Engineer: The target is a cell wall hydrolase from Rhodospirillales, possibly just one domain: MKHTAADADTLARTVFGEARGEKREGQTAVAWVIRNRVEMDLGNDGKPDWWGEGIQGVCKKPGQFSCWLKSDRNARIIQAVTIDHPVFRQCLLVADDVLRNAVADPTIGATHYHHHAIKPAWIKGATVTRRIGAHIFSRA

The starting design is a 74-residue minibinder: MSKITQEGQELTFEILEKIMQALKDYKETGEISESQREAVNKMREGSFPGYENLSIEQAAEVAEYYYDELKAHQ

In silico complex, binder last:
Amino acid sequence: MKHTAADADTLARTVFGEARGEKREGQTAVAWVIRNRVEMDLGNDGKPDWWGEGIQGVCKKPGQFSCWLKSDRNARIIQAVTIDHPVFRQCLLVADDVLRNAVADPTIGATHYHHHAIKPAWIKGATVTRRIGAHIFSRA
Amino acid sequence: MSKITQEGQELTFEILEKIMQALKDYKETGEISESQREAVNKMREGSFPGYENLSIEQAAEVAEYYYDELKAHQ
Repeated sequence: MKHTAADADTLARTVFGEARGEKREGQTAVAWVIRNRVEMDLGNDGKPDWWGEGIQGVCKKPGQFSCWLKSDRNARIIQAVTIDHPVFRQCLLVADDVLRNAVADPTIGATHYHHHAIKPAWIKGATVTRRIGAHIFSRA
Repeated sequence: MSKITQEGQELTFEILEKIMQALKDYKETGEISESQREAVNKMREGSFPGYENLSIEQAAEVAEYYYDELKAHQ
């Protein structure tokens, strides 16, 4: 998809905050969910959606990913991490692959995910597509 | 605009105010009212991912953002 270097960096930091403990496929899945949200927003009518506008908007809008909240312990970690961190380097490669269409969507068009130990209220209106690592992915 | 809809949950000025007040009460006494807990739970249900376990502090941060958004669009 069309993107800037800042978009790729934000996506990688979001993946690091959400999935730094996952294997590459699990990180790829999170990155693809974010991309699917961005593309659904554009396909709707090109107007801003409640999910946010573009990659950076979707990642950072309060109510999307808690790792960007000032009150979340991960907020400083994900903003301070550099390419010296080998897991962050992998997250950068994952983000690049997803944004360049170098890897297919392993989530089957998912727009949501949750940790397998959690039962979110919104799951009742969703179609589960796959489990990848610790996460269950859904279309809603 | 008098409300925000997230994942089928309506977040009104009243609900957002309760969440912000819940943080103040929690910091002062370590407790929140049942109606404040219900408001925090609405925020948790309307959010994704990792938000199902949102702390009161995190919920108040989100509530402040949306309160300011609603206020700016009146």

How does it sit?

Analyst: All structures and binding verdicts here are computed, not measured. A binder loop carrying F48, P49 and Y51 lies against target R37, G63, F65, H112 and Y113. The binder's third helix follows the target's K61 to D72 stretch, where binder E61 hydrogen-bonds to K70 and S71.

Engineer: Is a candidate with F48N, L54F and Y66W worth synthesizing for tighter binding?

Analyst: Probably not; predicted binding looks unchanged. N48 trades ring contacts for hydrogen bonds to target R37 and Q64, F54 makes no lasting contact, and W66 loses target P62. Gains and losses may cancel, and the starting sequence remains the working design.

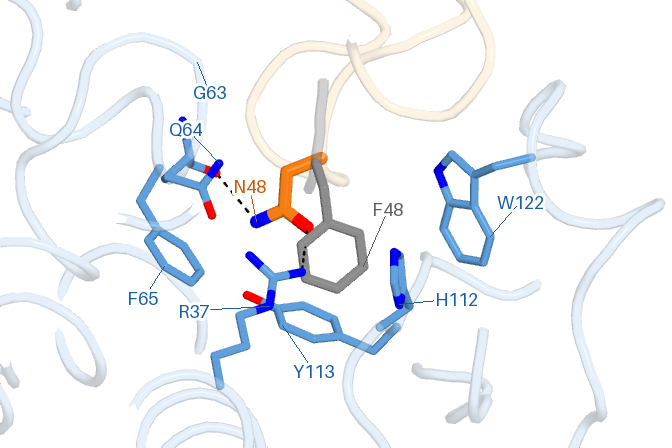
F48N near target R37, Q64 and H112, with the old side chain gray, the new one orange and target residues blue. In every panel, a dashed line is a polar contact in that particular model; a bond that most other predictions lack is treated as absent in the text.

Engineer: Do E45S and E61Q do anything to binding?

Analyst: Yes, they are predicted to weaken it. E45 rested against target A121 and E61 held target K70 and S71. The candidate cannot be placed reliably, and neither mutation can be singled out.

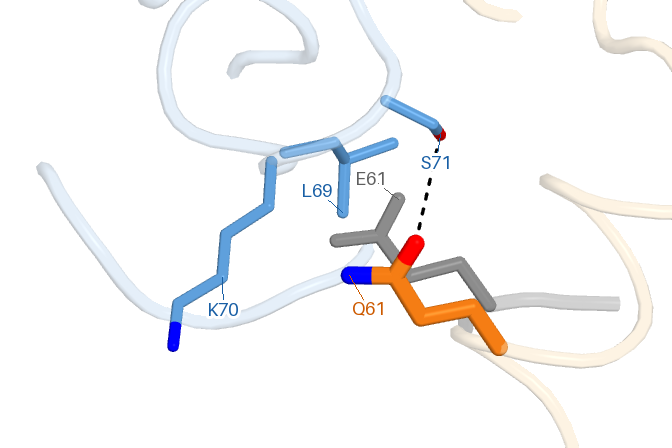
E61Q beside target L69, K70 and S71.

Engineer: Would you expect P49T to help engage the target?

Analyst: Yes, it should help, by prediction. Threonine keeps proline's contacts with target F65 and Y113 and adds a hydrogen bond to the target's Q64 backbone. A small polar side chain seems to suit this spot. P49T enters the working design.

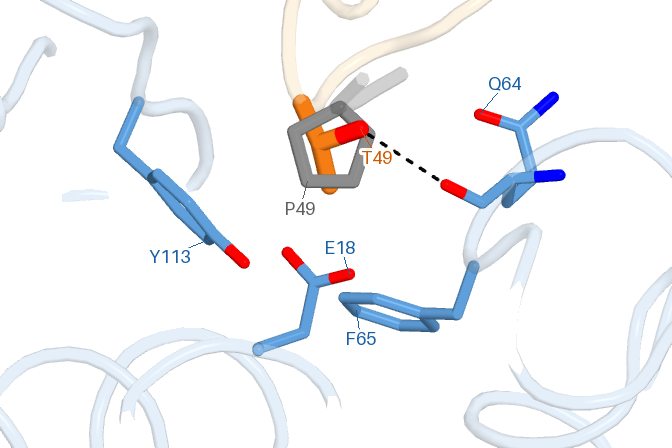
P49T among target Q64, F65 and Y113.

Engineer: What's the effect of E45N with F48P?

Analyst: Positive, as modelled, so both carry forward. N45 still touches target A121. P48 covers less than phenylalanine but keeps target R37, H112 and the backbone bond to Y113, while binder T49 gains a hydrogen bond to R37. Proline may stiffen the loop usefully, though the credit cannot be divided.

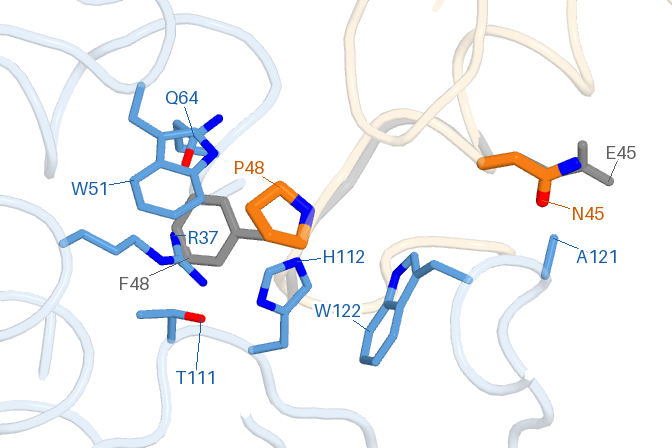
F48P and E45N with target R37, H112 and A121.

Engineer: I only have budget for improvements. Does E61D qualify?

Analyst: It doesn't; predicted binding goes down. Aspartate still bonds to target S71 but loses L69 and K70, probably because it is too short in this setting.

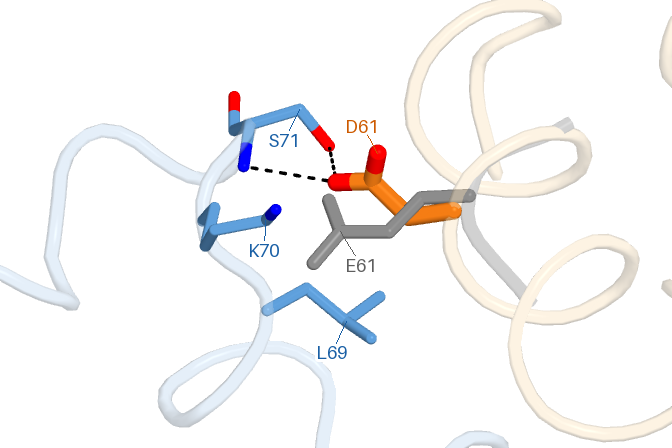
E61D beside target L69, K70 and S71.

Engineer: Is Y65E worth making?

Analyst: No, it is predicted to bind worse. Both residues touch target P62, but an aromatic ring plausibly covers proline better than an acid does. Binder T49 also loses its bond to target R37.

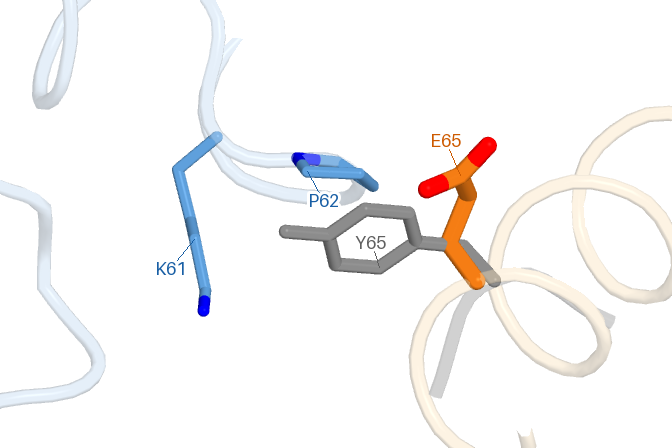
Y65E near target K61 and P62.

Engineer: Do G50L, E52W and E61L change binding?

Analyst: Yes, they weaken it greatly in the prediction, leaving no dependable arrangement. G50 grazed target Y113, and E52 lay against target I118. Added bulk may crowd that loop, while L61 cannot make glutamate's side-chain hydrogen bonds; any of the three could be responsible.

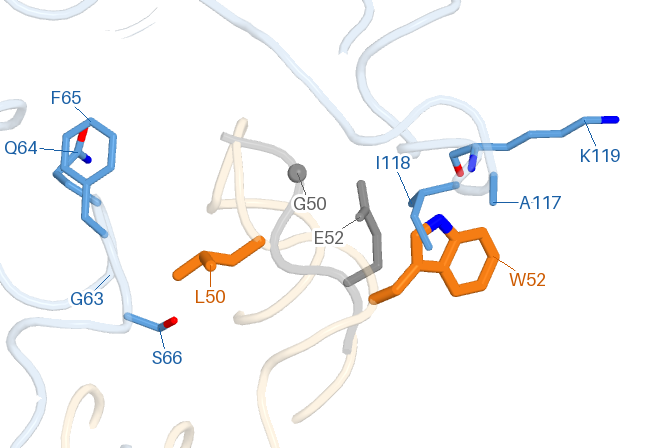
G50L and E52W, laid onto the earlier design's pose, near target F65, S66 and I118.

Engineer: Should Y51L with E61K help engagement?

Analyst: No, the pair is expected to hinder it severely, and the binder's placement becomes uncertain. Leucine removes the ring lying against target Q64, F65 and S66, and lysine brings positive charge toward target K70. Either could hurt.

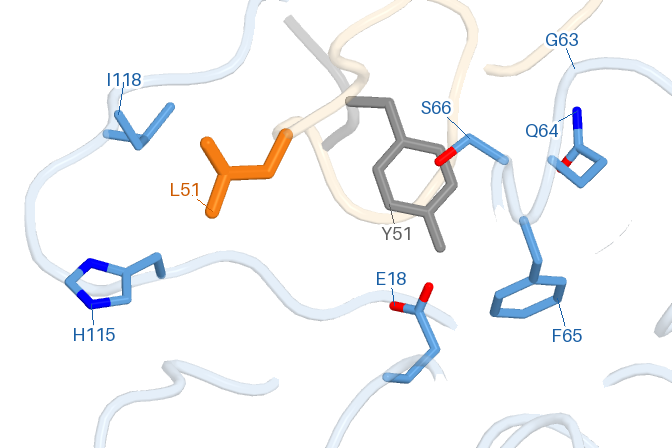
Y51L near target Q64, F65 and S66.

Engineer: What is the effect of Q6S?

Analyst: Negative, computationally. Glutamine lay against target W50, whereas serine touches and hydrogen-bonds to target W51. The new bond apparently fails to repay the lost contact.

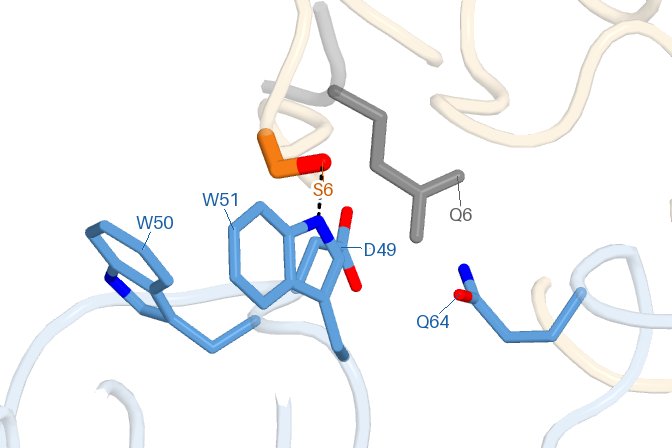
Q6S beside target W50 and W51.

Engineer: Does T49E with Y51F earn a place in my budget?

Analyst: It doesn't; modelled binding falls. E49 loses threonine's hydrogen bonds to target R37 and Q64 and approaches the negative target E18. F51 keeps its ring contacts but loses the bond to target S66. Repulsion is a plausible cause, though this pair cannot establish it.

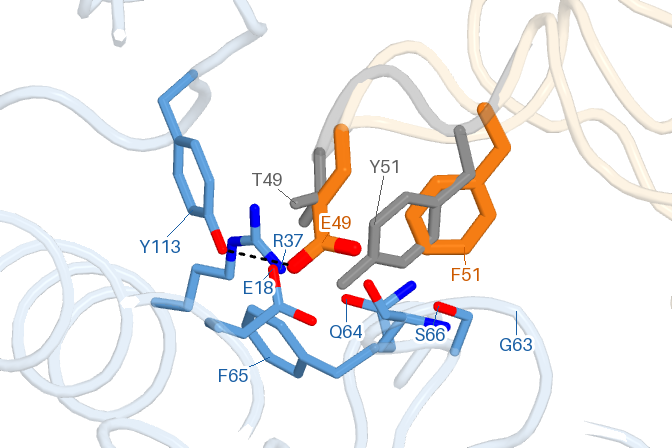
T49E and Y51F with target E18, R37, F65 and S66.

Engineer: Would a candidate with E7R, S47P and Y51F be worth synthesizing?

Analyst: No, its predicted binding is far worse. R7 gives up hydrogen bonds to target W51 and H112. Binder P47 loses serine's bonds to target G63 and W122, and F51 touches only target G63. The central loop seems to come loose, with no single mutation isolated.

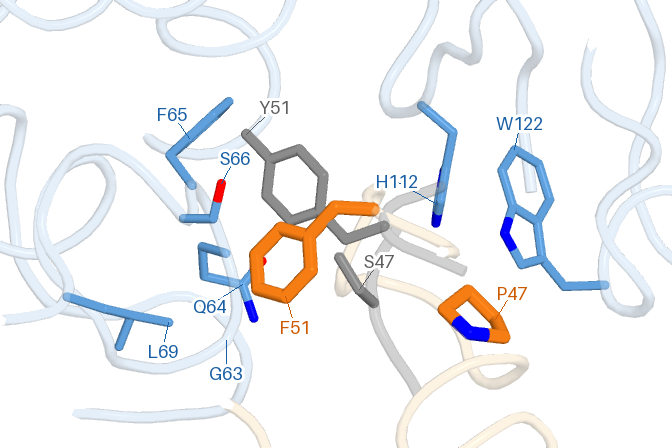
Y51F and S47P with target G63, F65 and W122.

Engineer: Does T49D do anything to binding?

Analyst: Yes, it is computed to weaken it. Aspartate loses threonine's hydrogen bonds and its contact with target F65 and Y113. Like glutamate, it sits near target E18, suggesting that this position dislikes negative charge.

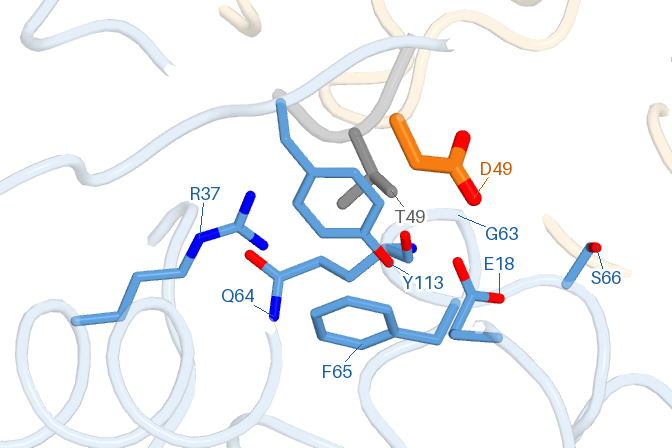
T49D near target E18, R37, F65 and Y113.

Engineer: Would you expect E61R to help?

Analyst: No, it should hinder engagement badly, with no trustworthy placement predicted. Glutamate's hold on target L69, K70 and S71 gives way to a long, positive side chain, which K70 probably repels.

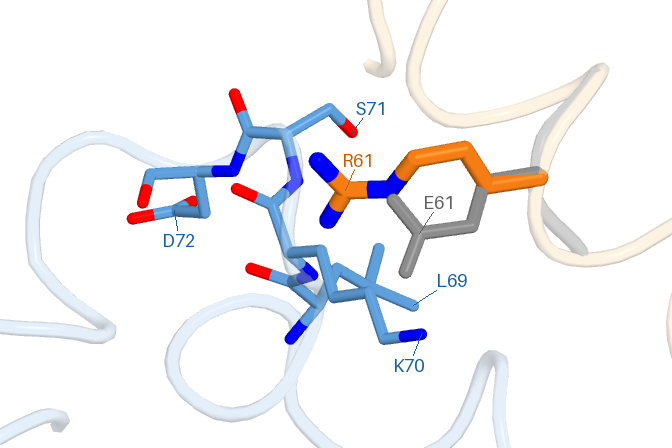
E61R, laid onto the earlier design's pose, beside target K70 and S71.

Engineer: And the effect of Y51F alone?

Analyst: Neutral, in the model, so tyrosine stays. The ring still meets target Q64, F65 and S66, and only the hydrogen bond to S66 disappears. The hydroxyl looks dispensable, which points to the accompanying mutations in the earlier Y51F candidates.

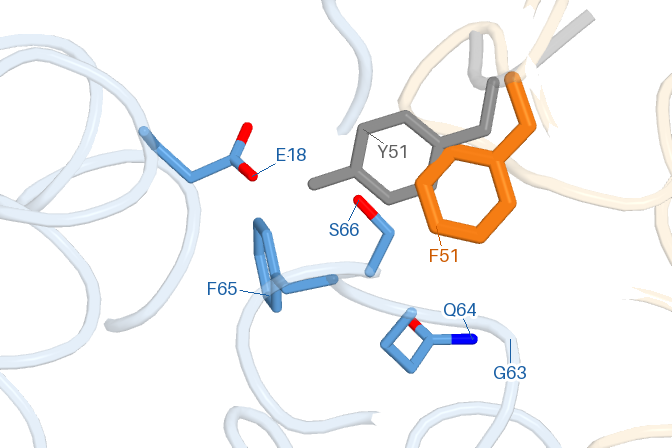
Y51F against target Q64, F65 and S66.

Engineer: Does M43I qualify for the budget?

Analyst: It qualifies; predicted binding goes up, and it joins the working design. Neither side chain holds the target, so direct contacts don't explain this. Binder P48 gains a backbone bond to target R37, perhaps through a small adjustment of the loop.

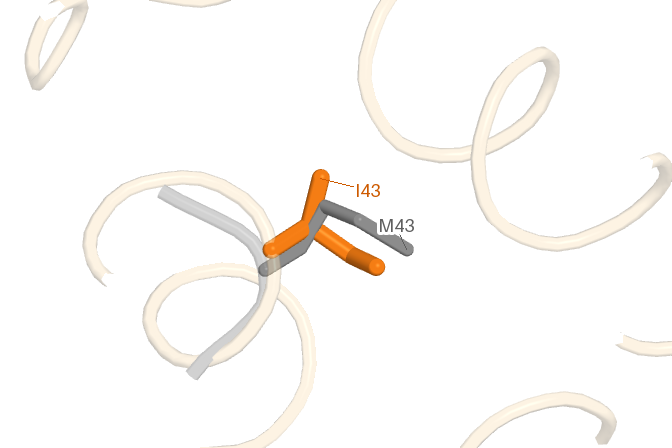
M43I, with no target residue close enough to be drawn.

Engineer: Is the combination Q58D, A60V and E61D worth making?

Analyst: Yes, likely worth it: predicted binding improves, and all three carry forward. D58 hydrogen-bonds to the target's D72 backbone despite their like charges, while V60 stays off the interface. D61 now keeps target L69 and S71 and forms a salt bridge with K70, as does binder E64. E61D alone hurt earlier, so its value seems to depend on the surrounding sequence.

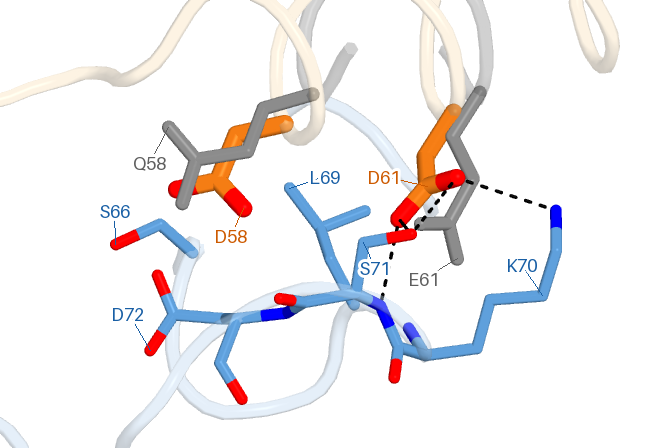
E61D and Q58D along target L69, K70, S71 and D72.

Engineer: Do E7N, S47N and E64Q affect binding?

Analyst: Yes, they are predicted to weaken it sharply. N7 keeps its bond to target H112 but loses W51 and W122, N47 loses target G63, and neutral Q64 in the binder forfeits the salt bridge to target K70. The losses may add up.

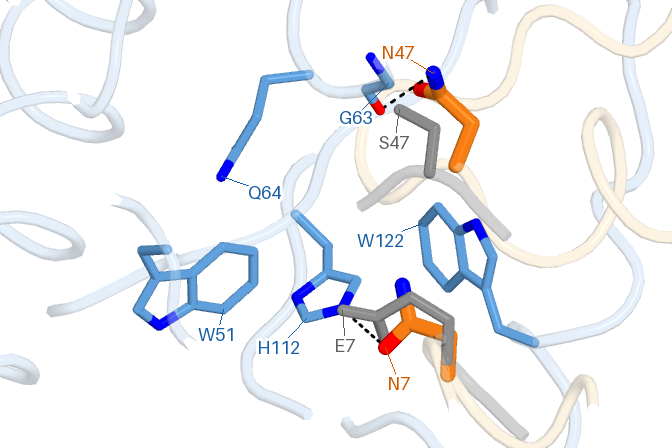
E7N and S47N with target W51, G63, H112 and W122.

Engineer: Would T5L with G50I help engagement?

Analyst: No, the model expects a large setback. Binder position 5 only skims the target either way. G50 made a backbone hydrogen bond with target Y113, which I50 loses, merely brushing target I118. The close approach may need glycine, though G50I is not isolated.

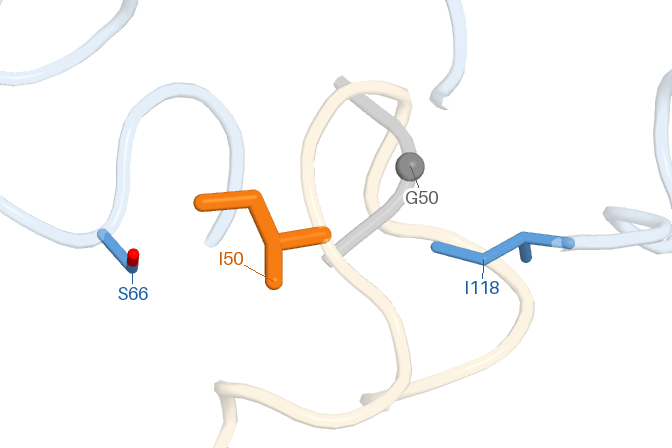
G50I near target S66 and I118, with the old binder laid onto the new pose.

Engineer: What's the effect of Q9R?

Analyst: Negative, and strongly so in the prediction. Glutamine only brushed target A121, and arginine makes no lasting contact. Yet the binder shifts: E7 loses target W122, N45 its bond to target A121, and S47 its bond to target G63. Local contacts don't explain the shift.

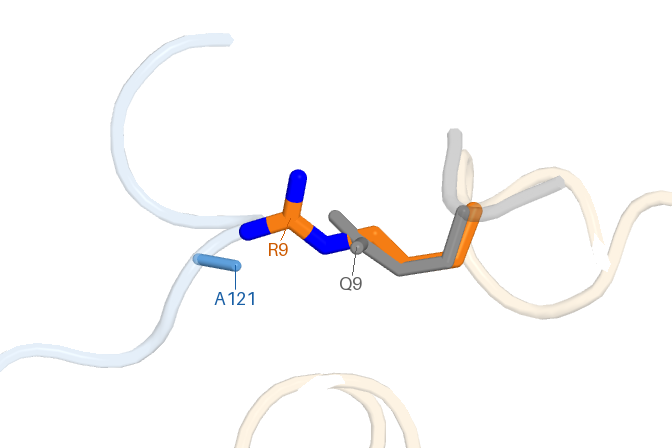
Q9R near target A121.

Engineer: Which design comes out best?

Analyst: The one carrying M43I, E45N, F48P, P49T, Q58D, A60V and E61D. It is predicted to bind far better than the start, with a confidently modelled interface: MSKITQEGQELTFEILEKIMQALKDYKETGEISESQREAVNKIRNGSPTGYENLSIEDAVDVAEYYYDELKAHQ

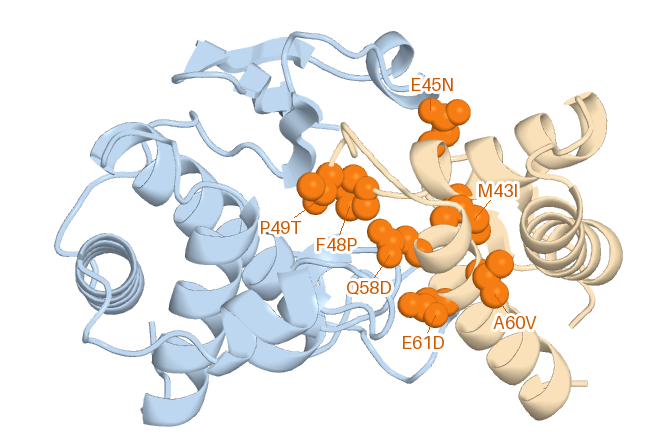
The final complex, target pale blue and binder pale orange, with side chains that differ from the start as orange spheres.

Engineer: So what does this target want from a binder?

Analyst: The predictions favor a compact loop running close to target R37, G63 to S66, H112 and Y113. In the binder, that means serine at 47, proline at 48, a small uncharged hydrogen-bonding residue such as threonine at 49, glycine at 50 and an aromatic ring at 51. Alongside, they favor binder E7 against target W51 and H112, and Y65 against target P62. Target K70 and S71 appear to want acids at binder 61 and 64, with the preferred length at 61 depending on context. Support for 7, 47, 48, 50 and 64 comes only from combined mutations.

The predictions disfavor acids at binder 49 near target E18, positive charge at 61, and probably bulk at 50. They also favor keeping Q6 and Q9 and using isoleucine at 43, so positions with little or no target contact deserve care too.